# Side-chain recognition between a minibinder and an XdhC Rossmann domain

The target is an XdhC Rossmann domain-containing protein from Chloroflexota: MIIVGAGHIAIPLTTFAKTLNYRVVVIDARAAFATQERFPHADELIVAWPDEILSQRPLYPSTSVAVLTHDPKFDEPTLKVLLERHTGYIGAIGSRKTSAERAERLKQQGLSPEQLERIHGPIGLNIGATSPEEIALAIIAQIVAYRHDKQP

The starting binder is a helical protein of 71 residues: SMSEEEEERRKQRKAYAILLAILNALLSSPFFKKAEEEEKNGKATKETKRALRLKKFLKRMKKKIEKKAAS

The predicted pose of the binder on its target:
């Protein structure tokens, strides 16, 4: 599992994912957020521009990516790289309005409707989540459901 | 073929079942068992306390989802 954005949601999400035996990579361009103190349980912790590192890294249909940065400067380049590759689950944080506006901007960048449909946005199961822990639980549950639906 | 209401209820039941399975798997983790032993033995650290708070949260969510699944 790859978590883009080392904010408040990423911490419990990493805990839940590790608890379920995922290998977890956390990526953030901001060194103050992607720290060993905040993520002692992550398998990899990368301070880098997410689109740059993800364009260089092997991504598989079994790879799940949660984009949690809340910033179009990071989110849109990251999603474009992911959608141009055979990445498995792709989720992106944002309201329904933000998700629709982001999809329209990505369409203007040449992404097809079929590619854009791969984005789970708003990320996570709709359980009325408000706290970082609730949102992280909704995300991990959606990823597990996605993998079950994709198994033969 | 199923009505739209029956299909939506099926999807919702599936979502709750998956969520409950995840909550049960998380709550059964050795991570929380270790934290409980540390507290019982008077060896609780700052990390122990954070783990126990997270376990309380997961227990509350399990009860909430069980009620929703039953209604």
């Amino acid at each position: 599992m790859i978590i883009v954005g080392a904010g408040h949601i990423a911490i419990p999400l990493t805990t839940f994912a590790k608890t379920l035996n995922y290998r977890v990579v956390v990526i953030d361009a901001r060194a103050a957020f992607a720290t060993q103190e905040r993520f002692p349980h992550a398998d990899e912790l990368i301070v880098a521009w997410p689109d740059e590192i993800l364009s260089q890294r092997p991504l598989y249909p079994s790879t799940s990516v949660a984009v949690l940065t809340h910033d179009p400067k990071f989110d849109e380049p990251t999603l474009k790289v992911l959608l141009e590759r055979h990445t498995g689950y792709i989720g992106a944080i944002g309201s329904r309005k933000t998700s629709a506006e982001r999809a329209e901007r990505l369409k203007q960048q040449g992404l097809s409707p079929e590619q854009l449909e791969r984005i789970h946005g708003p990320i996570g199961l709709n359980i009325g989540a408000t706290s970082p822990e609730e949102i992280a639980l909704a995300i991990i549950a959606q990823i597990v459901a996605y993998r079950h639906d994709k198994q033969p | 073929s199923m009505s739209e209401e029956e299909e939506e209820r099926r999807k919702q039941r599936k979502a709750y079942a998956i969520l409950l399975a995840i909550l049960n798997a998380l709550l059964s983790s050795p991570f929380f068992k270790k934290a409980e032993e540390e507290e019982k033995n008077g060896k609780a650290t700052k990390e122990t306390k954070r783990a126990l708070r997270l376990k309380k949260f997961l227990k509350r969510m399990k009860k909430k989802i069980e009620k929703k699944a039953a209604s």

The site is a largely nonpolar, helical surface formed by target Thr15, Phe16, Thr19, Leu20, Leu137, Ala141, Val144 and Ala145. Around it lie a loop bearing target Ile127 and the acidic target residues Glu133, Glu134 and Asp149. The binder meets it with its first and third helices and with Phe31 of its second.

All structures and effects of sequence changes described here come from computation, not measurement. Each candidate is built on and compared with the working design, the best sequence up to that point.

1. Lys14Arg/Leu54Ile yields a binder predicted to grip the target less firmly. In the first helix, Arg14 preserves the salt bridge to target Asp149. In the third, Leu54 rests on target Thr15 and Phe16, whereas Ile54 keeps only Thr15, although binder Phe57 now reaches Phe16. Branching nearer the backbone may fit poorly here, but neither change is tested alone, and both are dropped.

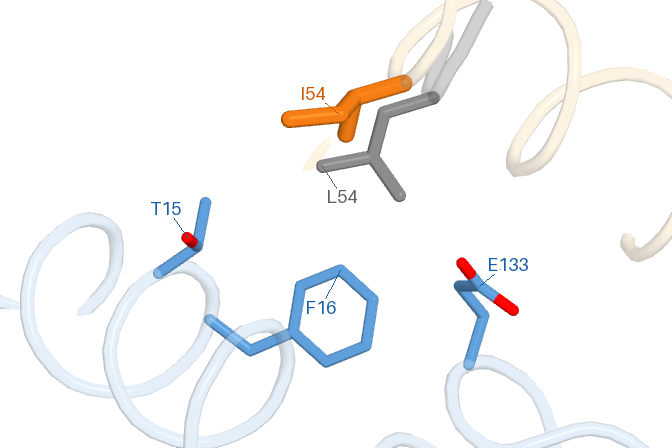
Leu54Ile near target Thr15, Phe16 and Glu133, with the old side chain in gray, the new in orange and target residues in blue. The close-ups each come from a single predicted structure, whose polar contacts are dashed; some don't hold up in repeat predictions, and the text doesn't count them.

2. The computed effect of Ile65Leu on binding is a reduction. Neither side chain at this third-helix position touches the target consistently, so the contacts offer no explanation. Ile65 stays.

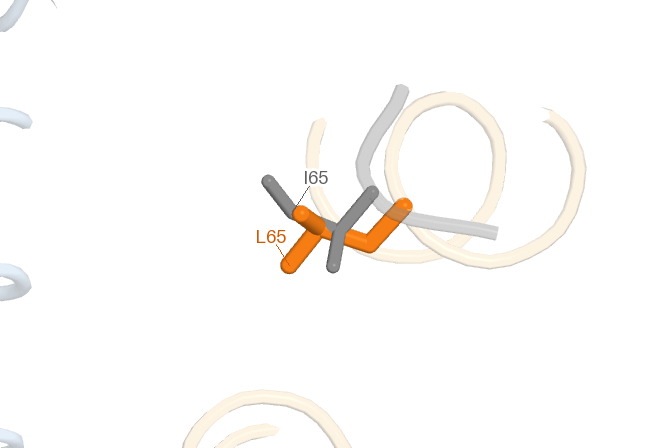
Ile65Leu, with no target residue close enough to draw.

3. For Phe57Tyr, the predicted result is a large loss of binding. Phe57, in the third helix, lies against target Glu133 and Glu134, presumably along their nonpolar stems. With tyrosine, no reliable bound arrangement emerges. The added hydroxyl may lack room or a partner, and the change is discarded.

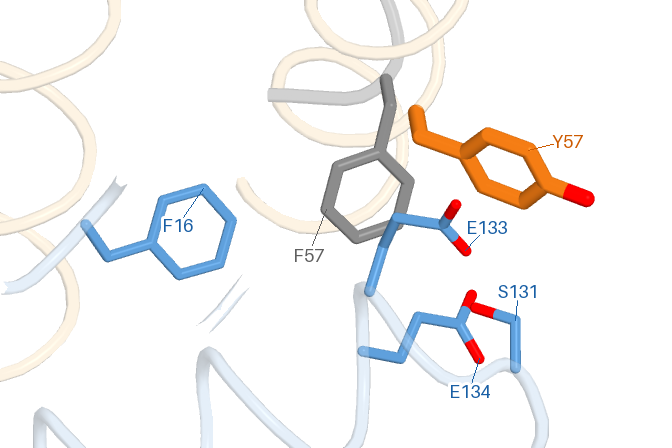
Phe57Tyr near target Phe16, Ser131, Glu133 and Glu134.

4. Leu19Ala, in the binder's first helix, weakens predicted binding. Leucine spans target Ile127, Leu137 and Ala141, while alanine reaches only Ile127. Binder Lys68 gains a hydrogen bond to the backbone of target Gly128, but binder Leu54 and Phe57 lose contact with target Phe16 and Glu134, respectively. A methyl group seems too small for this nonpolar patch, and leucine remains.

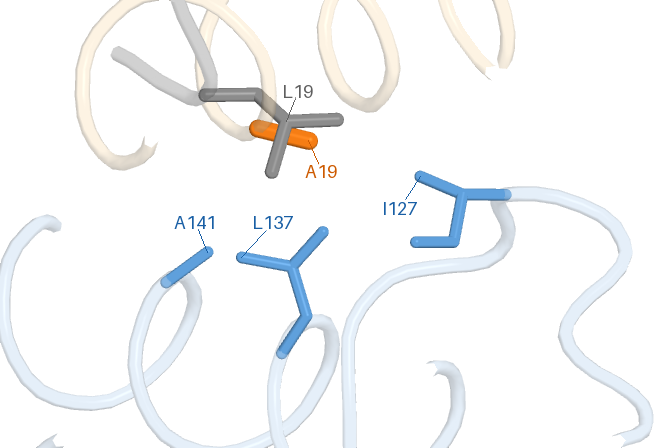
Leu19Ala near target Ile127, Leu137 and Ala141.

5. The prediction for Ile22Leu/Leu26Ile is a large loss. In the first helix, residue 22 keeps target Leu20 and Ala141 but trades Val144 for Ile140. Residue 26 keeps target Phe16 and Leu20 but leaves Thr19. Both changes conserve size and hydrophobicity, which suggests that shape matters in at least one position. The pair is set aside.

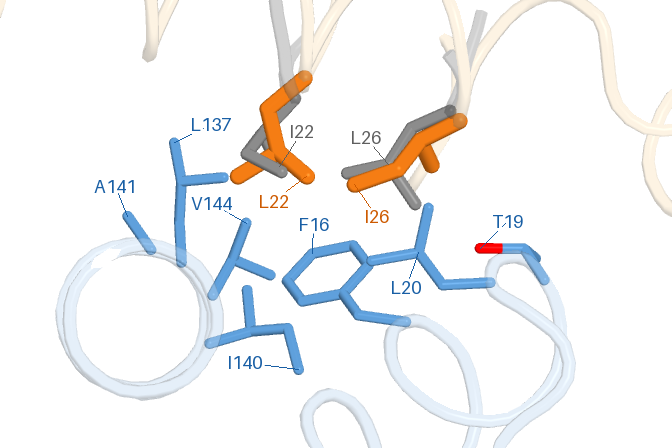
Ile22Leu/Leu26Ile near target Phe16, Thr19, Leu20, Leu137, Ile140, Ala141 and Val144.

6. Ile18Tyr/Ile22Met is expected to lower affinity sharply. In the working design, Ile18 covers target Ala145, and Ile22 meets target Leu20, Ala141 and Val144. The candidate has no dependable placement on the target. Small target side chains allow a helix to approach closely, so a bulkier or longer residue could obstruct it. Both isoleucines stay.

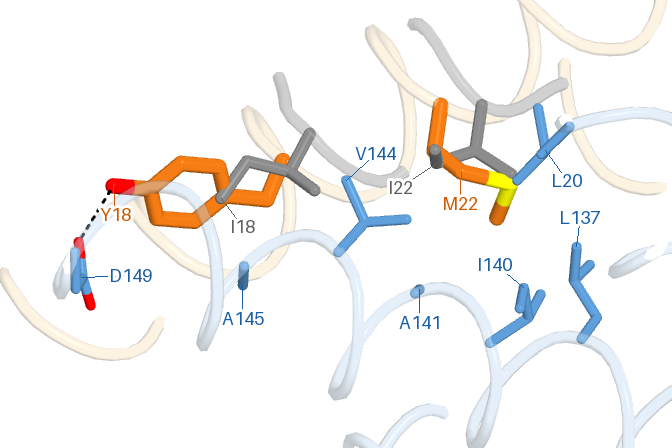
Ile18Tyr/Ile22Met near target Leu20, Leu137, Ile140, Ala141, Val144, Ala145 and Asp149.

7. Phe31Tyr yields a binder predicted to hold the target more firmly. Either ring rests on target Thr15, so no new contact accounts for the gain. A hydroxyl may suit these partly polar surroundings while leaving the ring's packing intact. Tyr31 enters the working design.

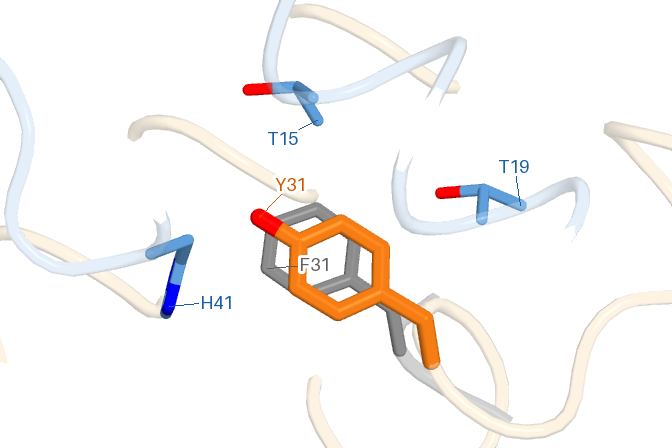
Phe31Tyr near target Thr15, Thr19 and His41.

8. The modelled effect of Lys14Phe/Met61Phe is a steep reduction in binding. Phe14 gives up the salt bridge to target Asp149 and finds no stable partner. Phe61, in the third helix, adds target Ile127 and Glu134 to methionine's contact with Leu137. Binder Phe57 and Leu58 also reach target Leu137, while binder Leu19 loses target Ala141 and binder Leu54 loses target Thr15. Either the missing charge or displacement by the rigid ring could be responsible, and neither change is kept.

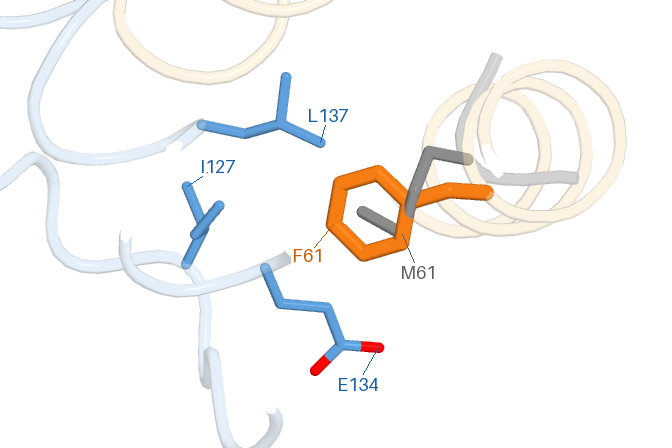
Met61Phe near target Ile127, Glu134 and Leu137.

9. When Leu19Arg is examined, predicted binding falls far below that of the working design. Leu19 sits among target Leu125, Ile127, Leu137 and Ala141, none of which has a side chain able to offset a charge. Arginine gives no credible complex, plausibly because burying its long, charged side chain is costly. It is rejected.

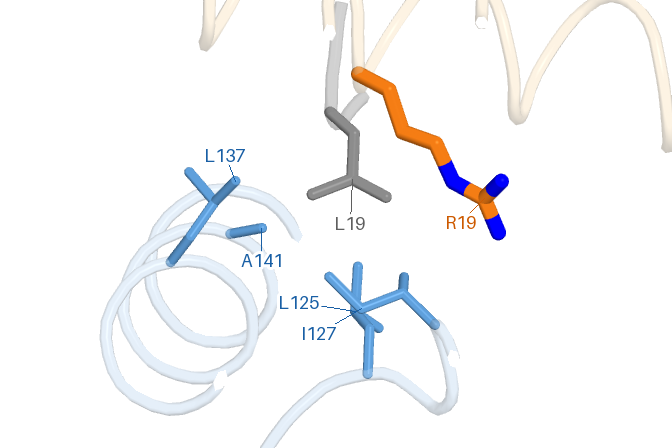
Leu19Arg near target Leu125, Ile127, Leu137 and Ala141.

10. Phe57Leu, in the third helix, greatly weakens computed binding. The ring that lies on target Glu133 and Glu134 is gone, and the binder's position becomes uncertain. Taken with the tyrosine result, this suggests a need for a flat, unsubstituted ring, beyond hydrophobicity alone. Phe57 stays.

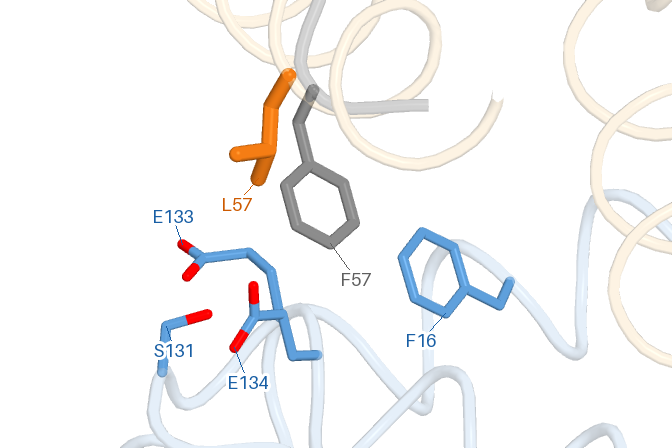
Phe57Leu near target Phe16, Ser131, Glu133 and Glu134.

11. For Arg50Lys/Leu54Asn, the forecast is a large loss. Arg50, in the third helix, only grazes target Ile11, Arg38 and Pro40, while Leu54 sits on target Thr15 and Phe16. The candidate does not settle into a reliable complex. Replacing nonpolar packing with a polar amide is the likelier cause, though a role for Lys50 cannot be excluded. Both are dropped.

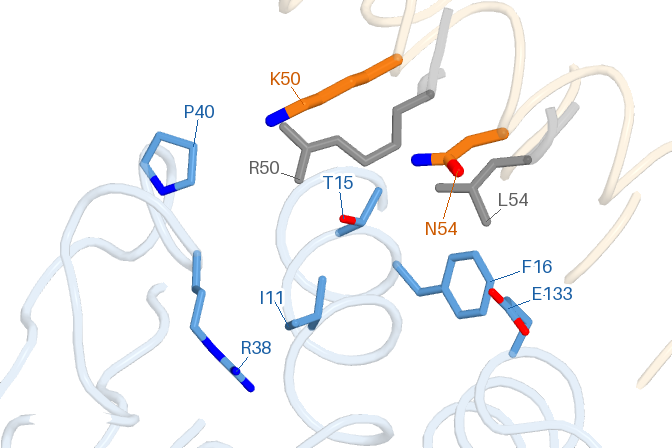
Arg50Lys/Leu54Asn near target Ile11, Thr15, Phe16, Arg38, Pro40 and Glu133.

12. According to the prediction, Tyr31Asn probably lowers affinity. Asparagine makes no lasting contact in place of the ring on target Thr15, and binder Leu54 also slips off that threonine. Polarity alone appears insufficient without the ring's reach and surface. Tyr31 is retained.

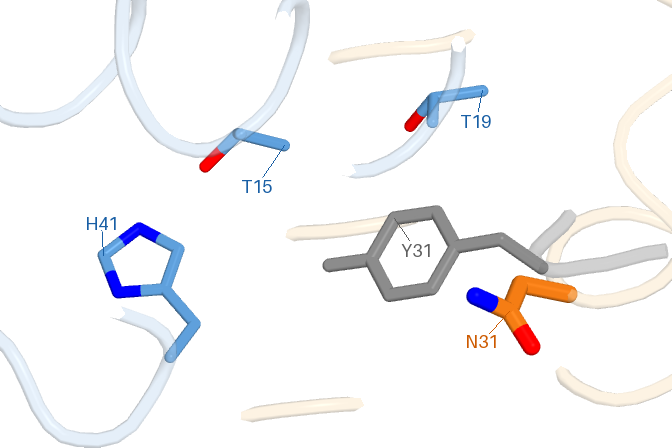
Tyr31Asn near target Thr15, Thr19 and His41.

13. Leu19Val yields a binder expected to grip more firmly. Valine keeps target Ile127 and Leu137 and releases Leu125 and Ala141. Its neighbours move into contact: binder Ala15 and Ile18 meet target Leu125, and binder Tyr16 meets target Ile127. Valine may let the helix seat more closely while supplying nonpolar bulk that alanine lacks. Val19 joins the working design.

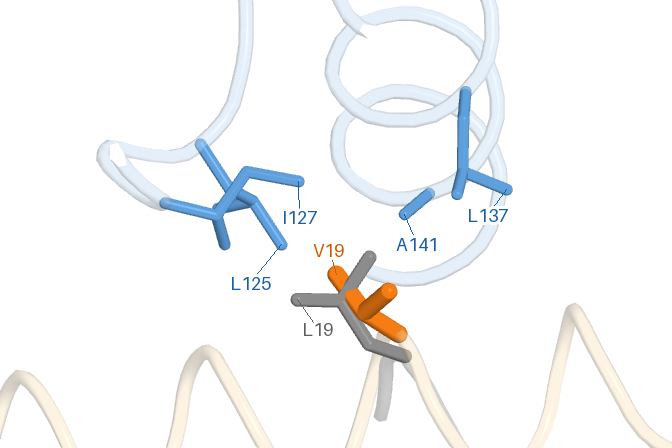
Leu19Val near target Leu125, Ile127, Leu137 and Ala141.

14. The predicted effect of Leu26Val/Leu58Met is a large reduction in binding. Val26 still touches target Phe16, Thr19 and Leu20, and Met58, in the third helix, still touches target Phe16. Elsewhere, binder Ile22 gains target Leu20 and binder Leu54 gains target Glu133, but binder Met61 leaves target Leu137 and binder Lys68 loses a hydrogen bond to the backbone of target Ile127. Shortening residue 26 may shift the fit, though Met58 could equally contribute. Neither is adopted.

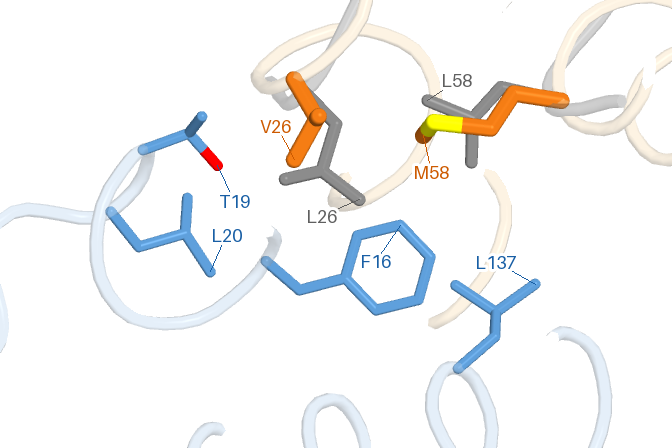
Leu26Val/Leu58Met near target Phe16, Thr19, Leu20 and Leu137.

15. With Ala15Val/Leu26Met, the computed result is a gain in binding. Val15 offers target Leu125 more nonpolar surface than alanine does. Met26 retains target Phe16, Thr19 and Leu20 and extends to Ile140. Binder Ser29 and Phe32 now meet target Thr19, and binder Gln12 hydrogen-bonds to the backbone of target Asn126. In exchange, binder Tyr16 and Val19 leave target Ile127, and binder Ile18 leaves target Ala141. Better filling at either position could explain the gain, and both changes are carried forward.

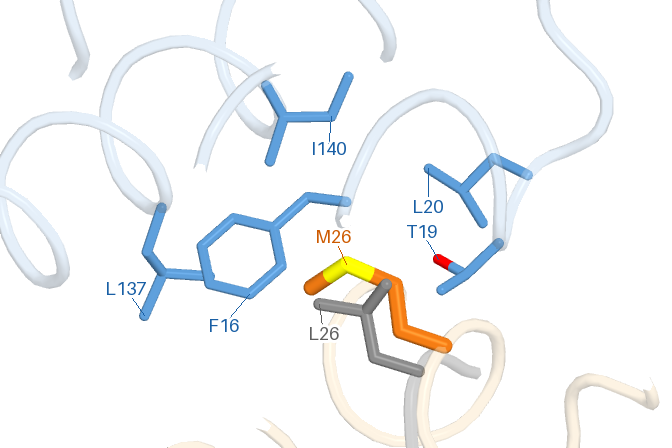
Leu26Met near target Phe16, Thr19, Leu20, Leu137 and Ile140.

16. Ala25Glu/Lys55Leu, in the first and third helices, leaves predicted binding about as it is. Ala25 only brushes target Leu20, while glutamate lies against it, presumably through its methylene groups. Residue 55 has no persistent target contact in either form. The extra packing brings no evident benefit, and the working design stands.

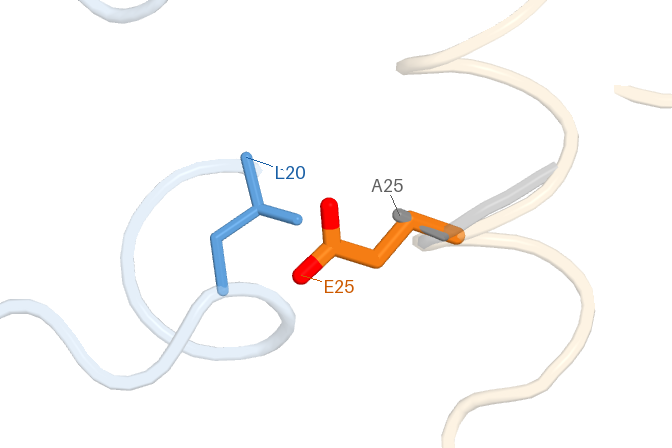
Ala25Glu near target Leu20.

17. The prediction for Lys55Leu alone is essentially no change. Residue 55 again stays clear of the target. Binder Met26 leaves target Thr19, binder Arg50 leaves target Ile11, and the salt bridge from binder Lys46 to target Glu37 lapses, all without apparent cost. This implies that Ala25Glu is also roughly neutral. Lys55 is kept.

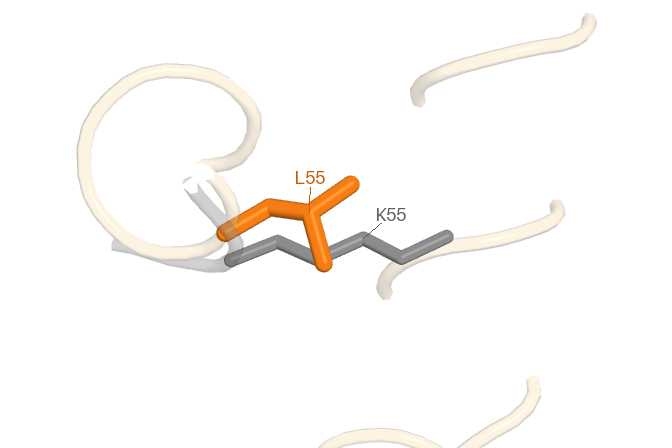
Lys55Leu, with no target residue close enough to draw.

18. Lys14Glu/Met26Phe is expected to reduce affinity. Lys14 no longer has a stable target partner in this working design, and Glu14 finds none. Phe26 keeps target Phe16, Thr19, Leu20 and Ile140 and adds Leu137, but binder Ser29, Tyr31 and Phe32 all lose target Thr19. The ring may prop that segment away, although the charge reversal could also matter. Both changes are discarded.

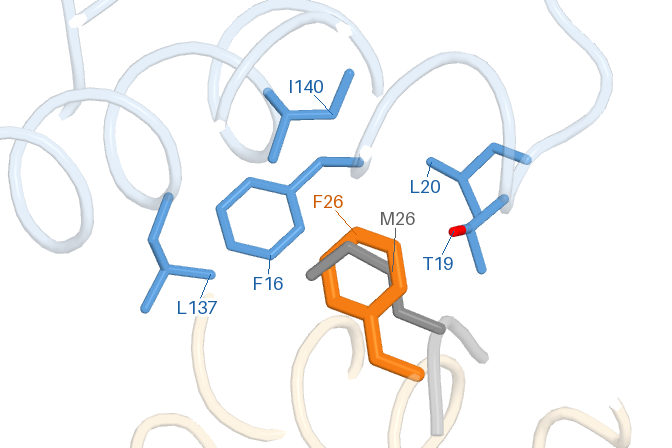
Met26Phe near target Phe16, Thr19, Leu20, Leu137 and Ile140.

The best design overall is candidate 15, which carries Ala15Val/Leu19Val/Leu26Met/Phe31Tyr and is predicted to bind far better than the starting binder.

Its sequence is: SMSEEEEERRKQRKVYAIVLAILNAMLSSPYFKKAEEEEKNGKATKETKRALRLKKFLKRMKKKIEKKAAS

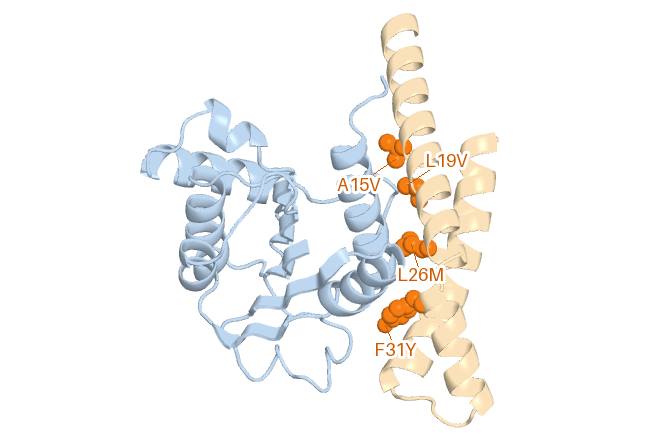
The final complex, with the target in pale blue, the binder in pale orange and side chains that differ from the start as orange spheres.

For this target, the predictions favor closely fitted nonpolar side chains on the binder's first helix. Val15 and Ile18 cover target Leu125, Val19 and Leu23 meet target Leu137, and Ile22 lies on target Ala141 and Val144. Position 19 does best with valine, ahead of leucine, alanine and arginine. Position 26 appears to suit flexible methionine, which spans target Phe16, Thr19, Leu20 and Ile140, although every change there comes paired with another. Position 31 favors tyrosine, set against target Thr15, Lys18 and Thr19.

On the third helix, the predictions favor keeping Leu54, Phe57 and Leu58 around target Phe16, with Met61 on target Glu134 and Leu137. The evidence is most direct for Phe57, which tolerates neither tyrosine nor leucine. Polar contacts border this core, including salt bridges from binder Lys46 and Lys64 to target Glu37 and Glu134, but their individual worth is not established.

The calculations argue against charge or a very small residue at binder position 19 and against losing the ring at 31 or 57. Less certainly, they disfavor a polar residue at 54, isoleucine or valine at 26, and bulky rings at 18, 26 or 61. A side chain that touches more of the target is not necessarily better: the predictions favor one that fits and lets its neighbours fit too.